# Side-chain substitutions in a minibinder for a Roadblock/LAMTOR2 domain

The site to be covered is a helical surface where nonpolar side chains lie among lysines and arginines. A binder has to shield the greasy parts from water without burying the neighboring charges unpaired. The target is a Roadblock/LAMTOR2 domain-containing protein from unclassified Deltaproteobacteria, and the binder has 72 residues. All structures and effects on binding here are computed, and none has been tested by experiment.

Target sequence: MFQEILQKISTHVDGVMGCMLLDHDSVPISQIFPNVDEESITMMAVEVTNLLASLKKRNALEEMGQVEEFMLTTERLTALCRIVGGEYILLLALAPNADIERGRTMLRLMSPWIEKIL

Starting binder: MSEVEKAINKVVDYLLKENGLDPDDKSEREFAFELVEDFLKSKFGEDFDAEEVEAVLNDPGANEKFLEWLMQ

Here is the predicted structure of the unmutated complex.
Amino acid sequence: MFQEILQKISTHVDGVMGCMLLDHDSVPISQIFPNVDEESITMMAVEVTNLLASLKKRNALEEMGQVEEFMLTTERLTALCRIVGGEYILLLALAPNADIERGRTMLRLMSPWIEKIL
Amino acid sequence: MSEVEKAINKVVDYLLKENGLDPDDKSEREFAFELVEDFLKSKFGEDFDAEEVEAVLNDPGANEKFLEWLMQ
Repeated sequence: MFQEILQKISTHVDGVMGCMLLDHDSVPISQIFPNVDEESITMMAVEVTNLLASLKKRNALEEMGQVEEFMLTTERLTALCRIVGGEYILLLALAPNADIERGRTMLRLMSPWIEKIL
Repeated sequence: MSEVEKAINKVVDYLLKENGLDPDDKSEREFAFELVEDFLKSKFGEDFDAEEVEAVLNDPGANEKFLEWLMQ
């Protein structure tokens, strides 16, 4: 269902390992893994969404407003996450040498169009 | 810039405005252009011309059709 959007993100950012749209229960609505074993990126996505859910439960964060984006960078990848439509997660997994700011920009641009469809 | 490209840019401007988007970044603009170009190819085939593209601006349902195409 959202394959054209994910495909365009994946081809316009160098170093994409995977791109996923997740529902409010962190279940993939659509996903693409152009150059890697999808299992490892899917496992990372689960862990990132669990961490985000845990952060939302903390009282101090409730006073700061809703989380709009989250980034986790490790030695092996960067996971960029943007909240779409209040509860959906658009996740982009990037290799270490990827242009992170271009990835953030693509997620920001595509979010309103995804939201219109959801 | 060709007449077709100018027409595509008009459609891009229209669709961005209809969806509340105002990218000021060249990278965002290029991405939107390529996405709209793919939409136009799906509608008219590979060899569309400027007249066909500009006809999209006169279609009151153009934004809805674009969004439906994105759902594929």

In the starting model, binder helix 2 lies against target K8, H12 and the stretch from T105 to M110. Helix 1, the loop after it and helix 4 gather around target W113. Each mutant is built on the incumbent, the best design so far, and compared with it. Substitutions always refer to the binder.

## N19Y

With the incumbent as the baseline, N19Y lowers predicted affinity for the target. Binder N19, in helix 1, rests against target W113 and K116. The mutant cannot be placed reliably on the target, so its contacts are unknown. A rigid aromatic ring may be too bulky for the space the small amide occupies.

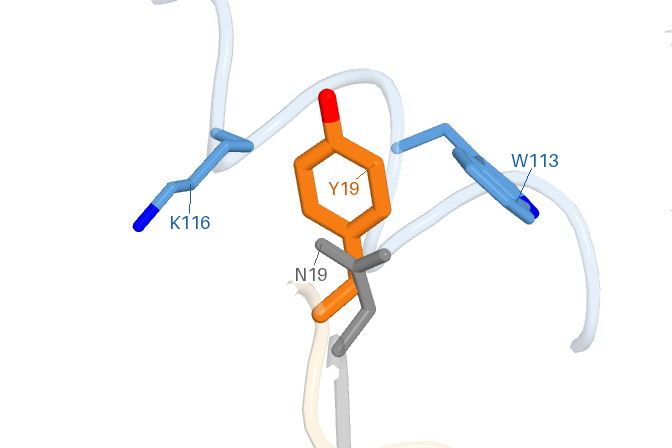
N19Y beside target W113 and K116, with the old side chain in gray, the new one in orange and target residues in blue. Each close-up shows one of several predicted models, with close polar atoms joined by dashes; the text follows the consensus of the predictions, so the two can differ.

## L70K

Judged against the incumbent, the L70K mutant's modeled hold on the target is looser. Binder L70, in helix 4, sits among target I5, W113 and I117. No dependable binding arrangement emerges with lysine, presumably because these hydrophobic neighbors offer its charge nothing in exchange for lost water.

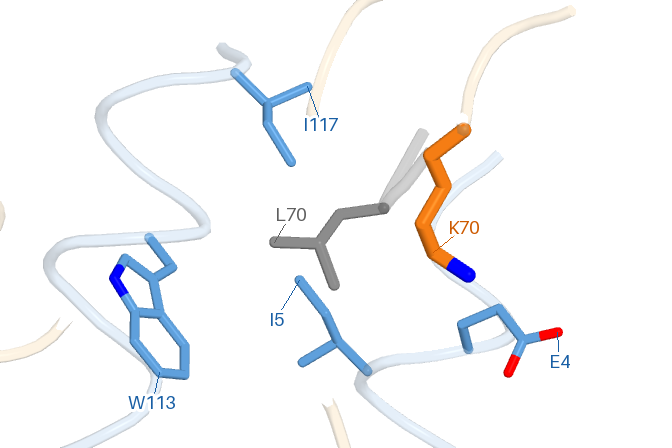
L70K laid onto the earlier design's pose, with target E4, I5, W113 and I117.

## L21A

In terms of binding the target, L21A is predicted to leave the binder on par with the incumbent. This loop leucine touches target P112 and W113, whereas alanine touches R108. Binder F31, L35 and L70 also lose contact with target H12, M110 and I5, respectively. The large side chain appears dispensable, though the contacts do not explain why these losses are tolerated.

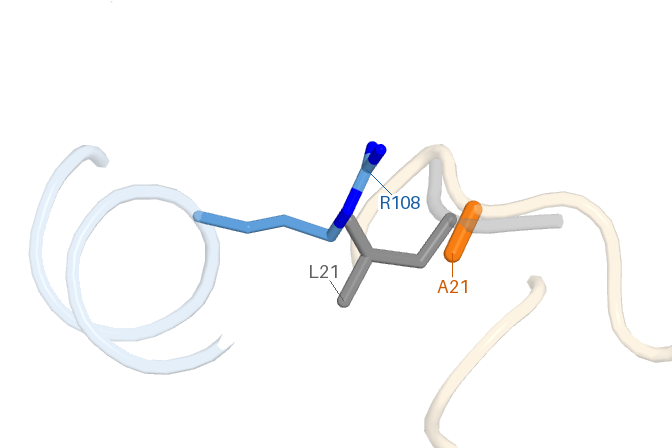
L21A near target R108, with the old binder laid onto the new pose.

## N19L

Next to the incumbent, the N19L mutant is expected to bind about equally well. Leucine keeps the contact with target W113 and trades K116 for P112. The binder shifts, bringing its F31 against target R102 and T105 while its L21 leaves W113. Taken with N19Y, this suggests that size or shape matters more than polarity at position 19.

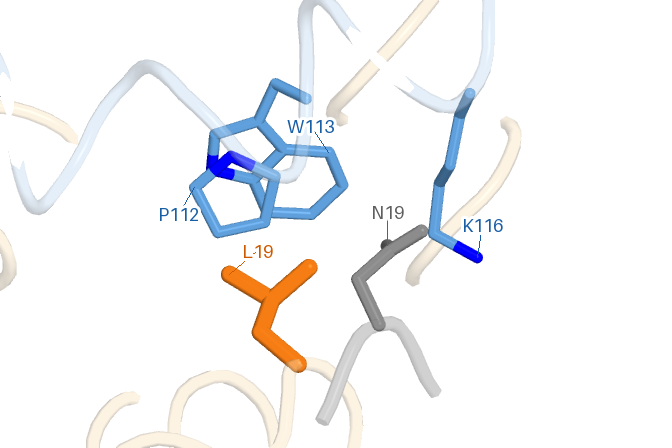
N19L with target P112, W113 and K116.

## E34W

All told, the E34W mutant binds the target much as the incumbent does in the prediction. Binder E34, in helix 2, touches target H12 and hydrogen-bonds to it, and tryptophan keeps only the packing. Elsewhere, binder E18 and N19 gain hydrogen bonds to target K116, while D38 loses its salt bridge to target K8. The gains and losses plausibly cancel.

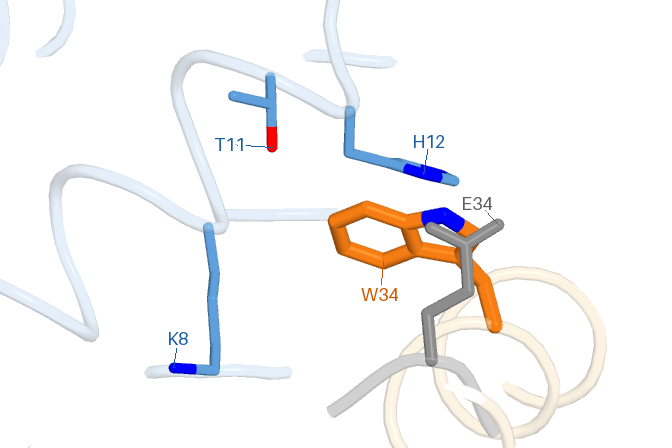
E34W with target K8, T11 and H12.

## L70Q

With L70Q in place, the target is predicted to be engaged worse than by the incumbent. Leucine's contacts with target I5, W113 and I117 give way to a complex too uncertain to interpret. Glutamine is neutral, so charge alone cannot account for both this result and L70K. The likelier common cause is a polar group in a nonpolar setting.

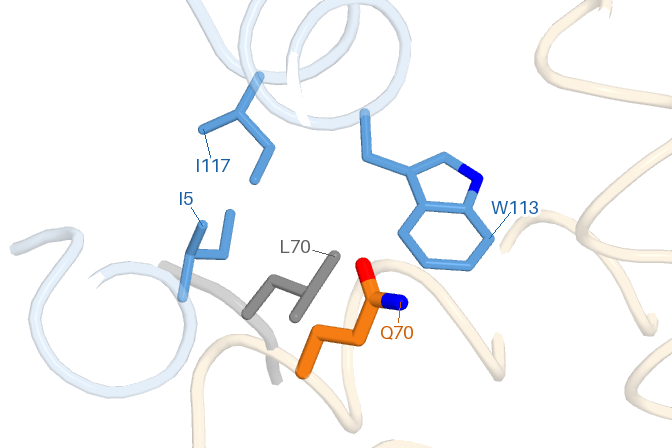
L70Q laid onto the earlier design's pose, with target I5, W113 and I117.

## M71F

Relative to the incumbent, M71F keeps computed affinity near baseline. Binder M71, at the end of helix 4, touches target I117, and phenylalanine extends that reach to M1, F2, I5, W113 and I114. However, binder F31 exchanges target K8 and M110 for R102 and T105, and the salt bridge from D38 to target K8 disappears. Broader local packing may be offset by this rearrangement.

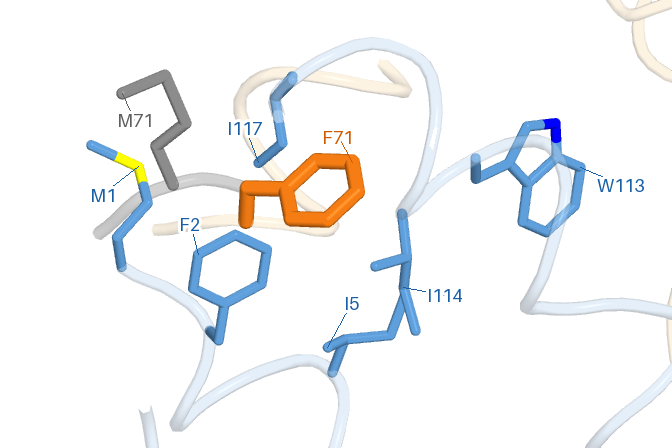
M71F with target M1, F2, I5, W113, I114 and I117.

## D25E

Judged against the incumbent, the D25E mutant's predicted hold is neither firmer nor looser. Binder D25 lies in a loop and has no consistent target partner. The mutant adopts a different pose, with the longer acid near the like charge of target E101. That should be unfavorable, so the contacts do not account for the neutral result.

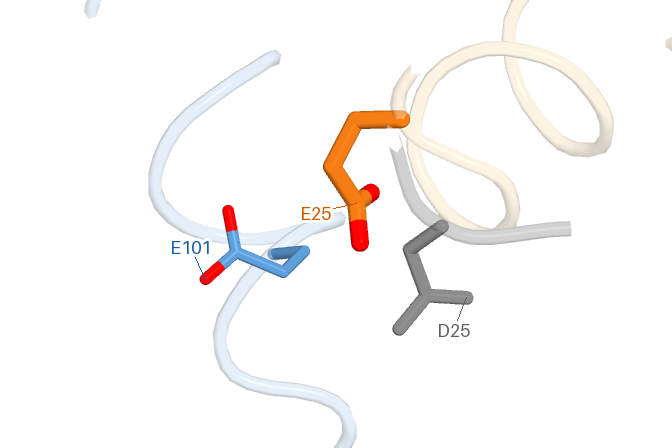
D25E near target E101, with the old binder laid onto the new pose.

## M71R

For binding the target, M71R presumably makes the binder superior to the incumbent, going by the model. Arginine preserves methionine's contact with target I117, and its backbone now hydrogen-bonds to the backbone of target M1. Its long aliphatic stem can supply packing while the charged tip probably stays in water. Since the new bond needs no particular side chain, arginine's role in it is indirect at most. M71R is carried forward.

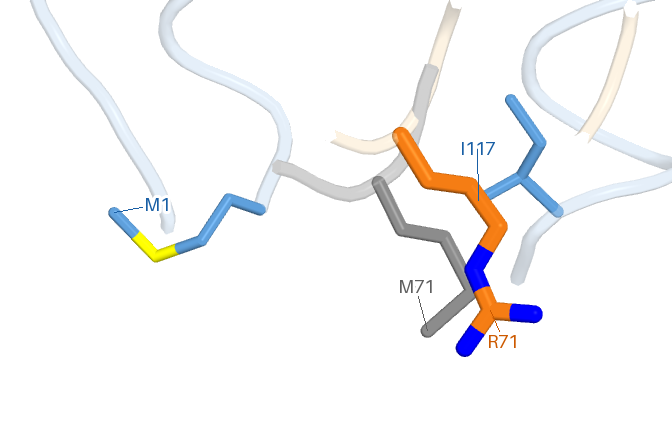
M71R with target M1 and I117.

## L70H

Next to the new incumbent, the L70H mutant is predicted to bind far worse. Binder L70 here contacts target I5 and W113, and with histidine the model finds no trustworthy placement. Like lysine and glutamine, the imidazole ring brings polar atoms, which strengthens the inference that this position needs a hydrophobic side chain.

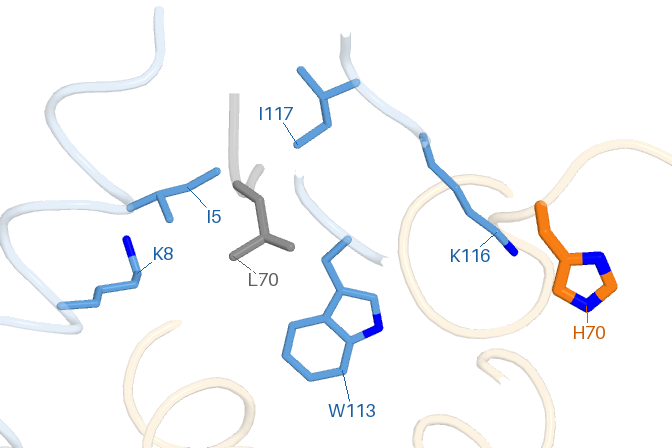
L70H laid onto the earlier design's pose, with target I5, K8, W113, K116 and I117.

## F66Y

All told, the F66Y mutant binds much more weakly in the prediction. Binder F66, in helix 4, leans on target W113, while the tyrosine version leaves the binding geometry unresolved. The only addition is a hydroxyl, which may lack room or a hydrogen-bond partner, either at the interface or within the binder.

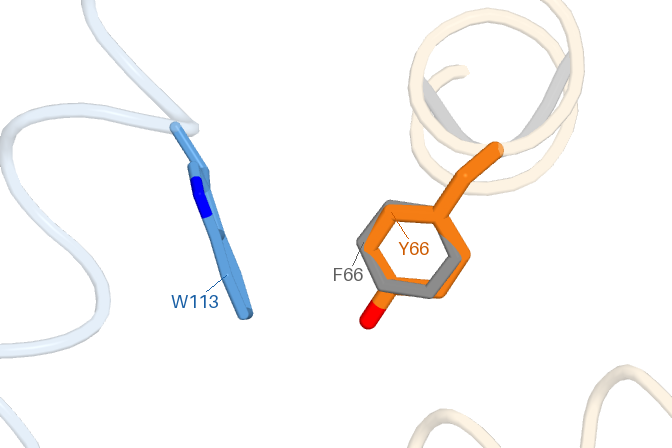
F66Y laid onto the earlier design's pose, with target W113.

## F31I

With F31I in place, modeled engagement of the target is far better than with the incumbent. Binder F31, in helix 2, spans target K8, H12, M106, L109 and M110. Isoleucine keeps M106 and L109, releases the others and adds R102 and T105.

Binder A32 now meets target L109, E34 forms a salt bridge with target R102, and the E18 backbone hydrogen-bonds to target K116. Some packing by binder L16, L35 and L70 is lost. The smaller, branched side chain may let helix 2 settle more snugly along the target helix. F31I joins M71R in the incumbent.

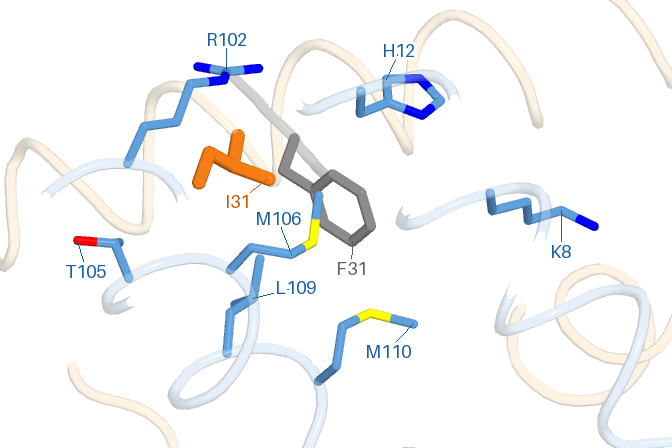
F31I with target K8, H12, R102, T105, M106, L109 and M110.

## E28K

With the incumbent as the baseline, E28K sharply lowers predicted affinity. Binder E28, in helix 2, touches target T105 and forms a salt bridge with R108. Lysine keeps T105 but pairs with target E101 instead. The binder shifts, its E18 and N19 lose their hydrogen bonds to target K116, and N19 moves from W113 toward R108 and L109. The charge reversal seems to pull the interface out of register, at a cost the replacement salt bridge does not cover.

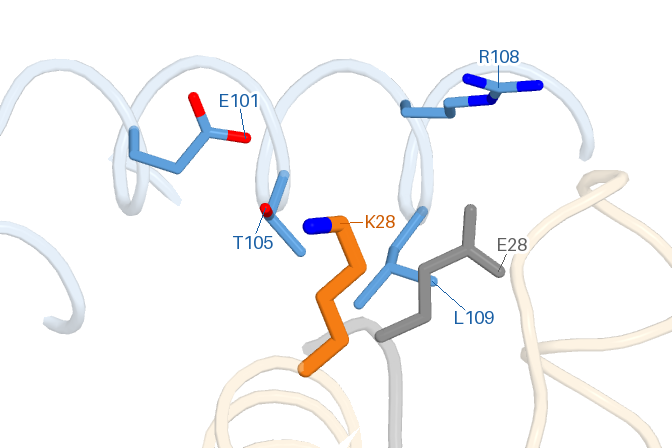
E28K with target E101, T105, R108 and L109.

## N63D

Judged against the incumbent, the N63D mutant's computed hold is much firmer. Binder N63, in helix 4, makes no lasting target contact. Aspartate hydrogen-bonds to target W113 and forms a salt bridge with K116. A carboxylate suits this spot, plausibly accepting the indole NH while countering the lysine's charge, with almost no change in size.

Binder L15, N19 and E28 gain packing with target W113, P112 and R108, respectively. The E18 backbone bond and N19 packing with K116 are lost, as is the L35 contact with W113. N63D is kept alongside F31I and M71R.

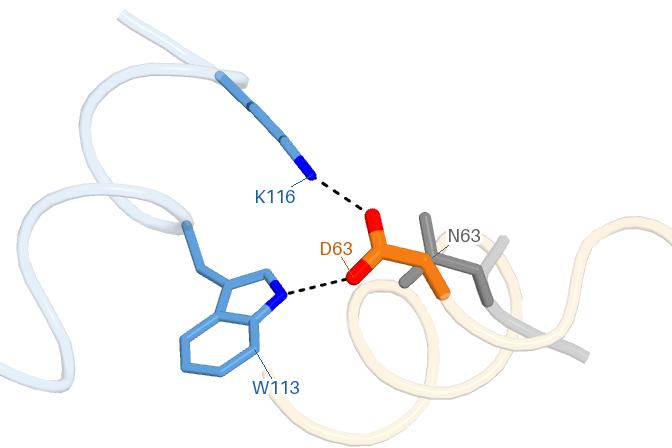
N63D with target W113 and K116.

## A32P

As a partner for the target, the A32P mutant is predicted to be far inferior to the incumbent. Alanine and proline both touch target L109, but proline lacks a backbone NH and probably distorts helix 2. Consistent with a wider disturbance, binder D25 loses a salt bridge to target R108, N19 swaps its hydrogen bond from target K116 to the L109 backbone, and L21 moves from P112 to R108.

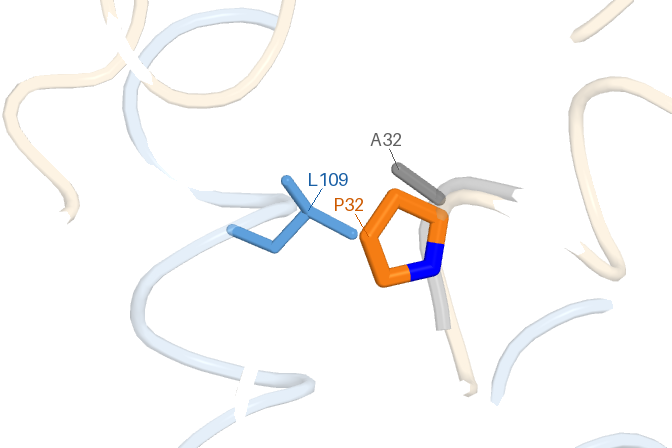
A32P with target L109.

## S27Q

Next to the incumbent, the S27Q mutant is expected to bind worse. Binder S27, in helix 2, touches target T105. Glutamine adds packing with R102 and hydrogen bonds to T105 and the R102 backbone. Yet target W113 loses its contact with binder L15 and its hydrogen bond to D63, bonding to N19 instead. The local gains may come at the expense of a more valuable arrangement around the tryptophan.

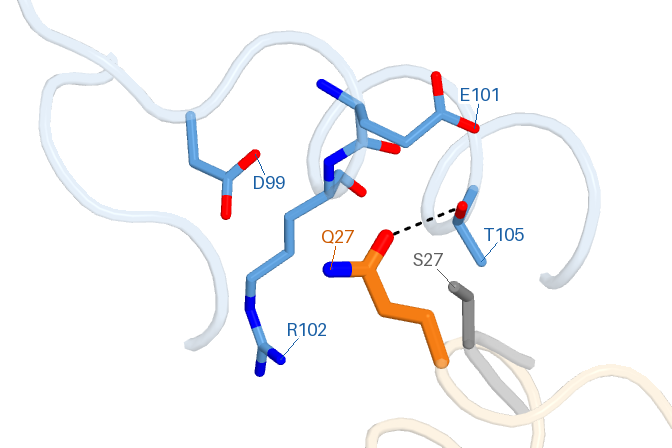
S27Q with target D99, E101, R102 and T105.

## W69R

All told, predicted binding is far weaker for the W69R mutant. Binder W69, in helix 4, lies against target K8 and hydrogen-bonds to it through the backbone. With arginine, no credible complex is obtained. Losing the broad ring and putting a positive charge beside a lysine could both contribute.

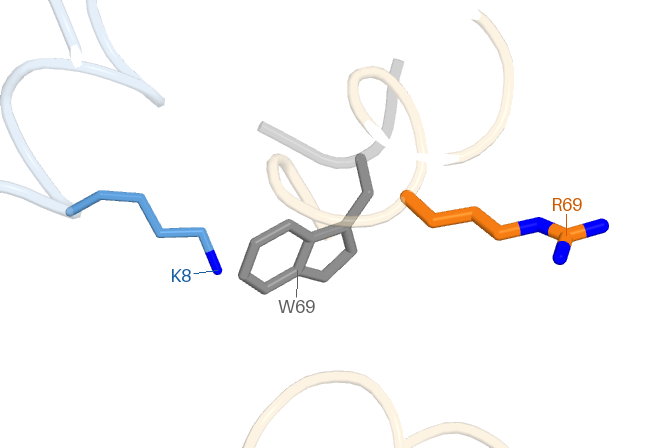
W69R with target K8.

## The final design

The best design combines F31I, N63D and M71R. Its modeled interface is well defined, and it is predicted to bind far better than the starting binder.

Final binder: MSEVEKAINKVVDYLLKENGLDPDDKSEREIAFELVEDFLKSKFGEDFDAEEVEAVLNDPGADEKFLEWLRQ

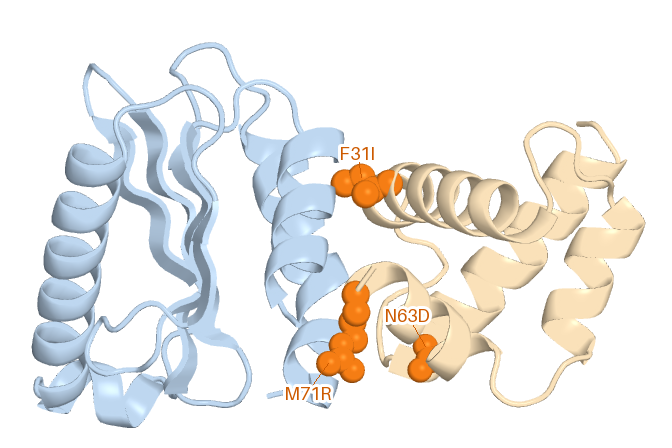
The final complex, with the target in pale blue, the binder in pale orange and side chains that differ from the start as orange spheres.

## What the predictions favor for this target

Around target W113, the predictions favor nonpolar packing bordered by a well-placed acid. Binder F66 and L70 supply the packing, and the polar replacements tried at both fare poorly. D63 pairs with target W113 and K116. Nearby, W69 is preferred to a cation against target K8, and arginine at 71 does better than methionine or phenylalanine beside target I117.

Along binder helix 2, the models favor a compact hydrophobe, isoleucine, at 31 against target M106 and L109. They also favor an acid at 28 facing target R108, helix-compatible alanine at 32 and small serine at 27. Positions 19, 21, 25 and 34 tolerate some change, at least in the starting binder.

The substitutions to avoid on these predictions are polar groups at 66 or 70, positive charge at 28 or 69, proline at 32, tyrosine at 19 and glutamine at 27. Extra local contacts appear to help only when the rest of the interface stays well seated.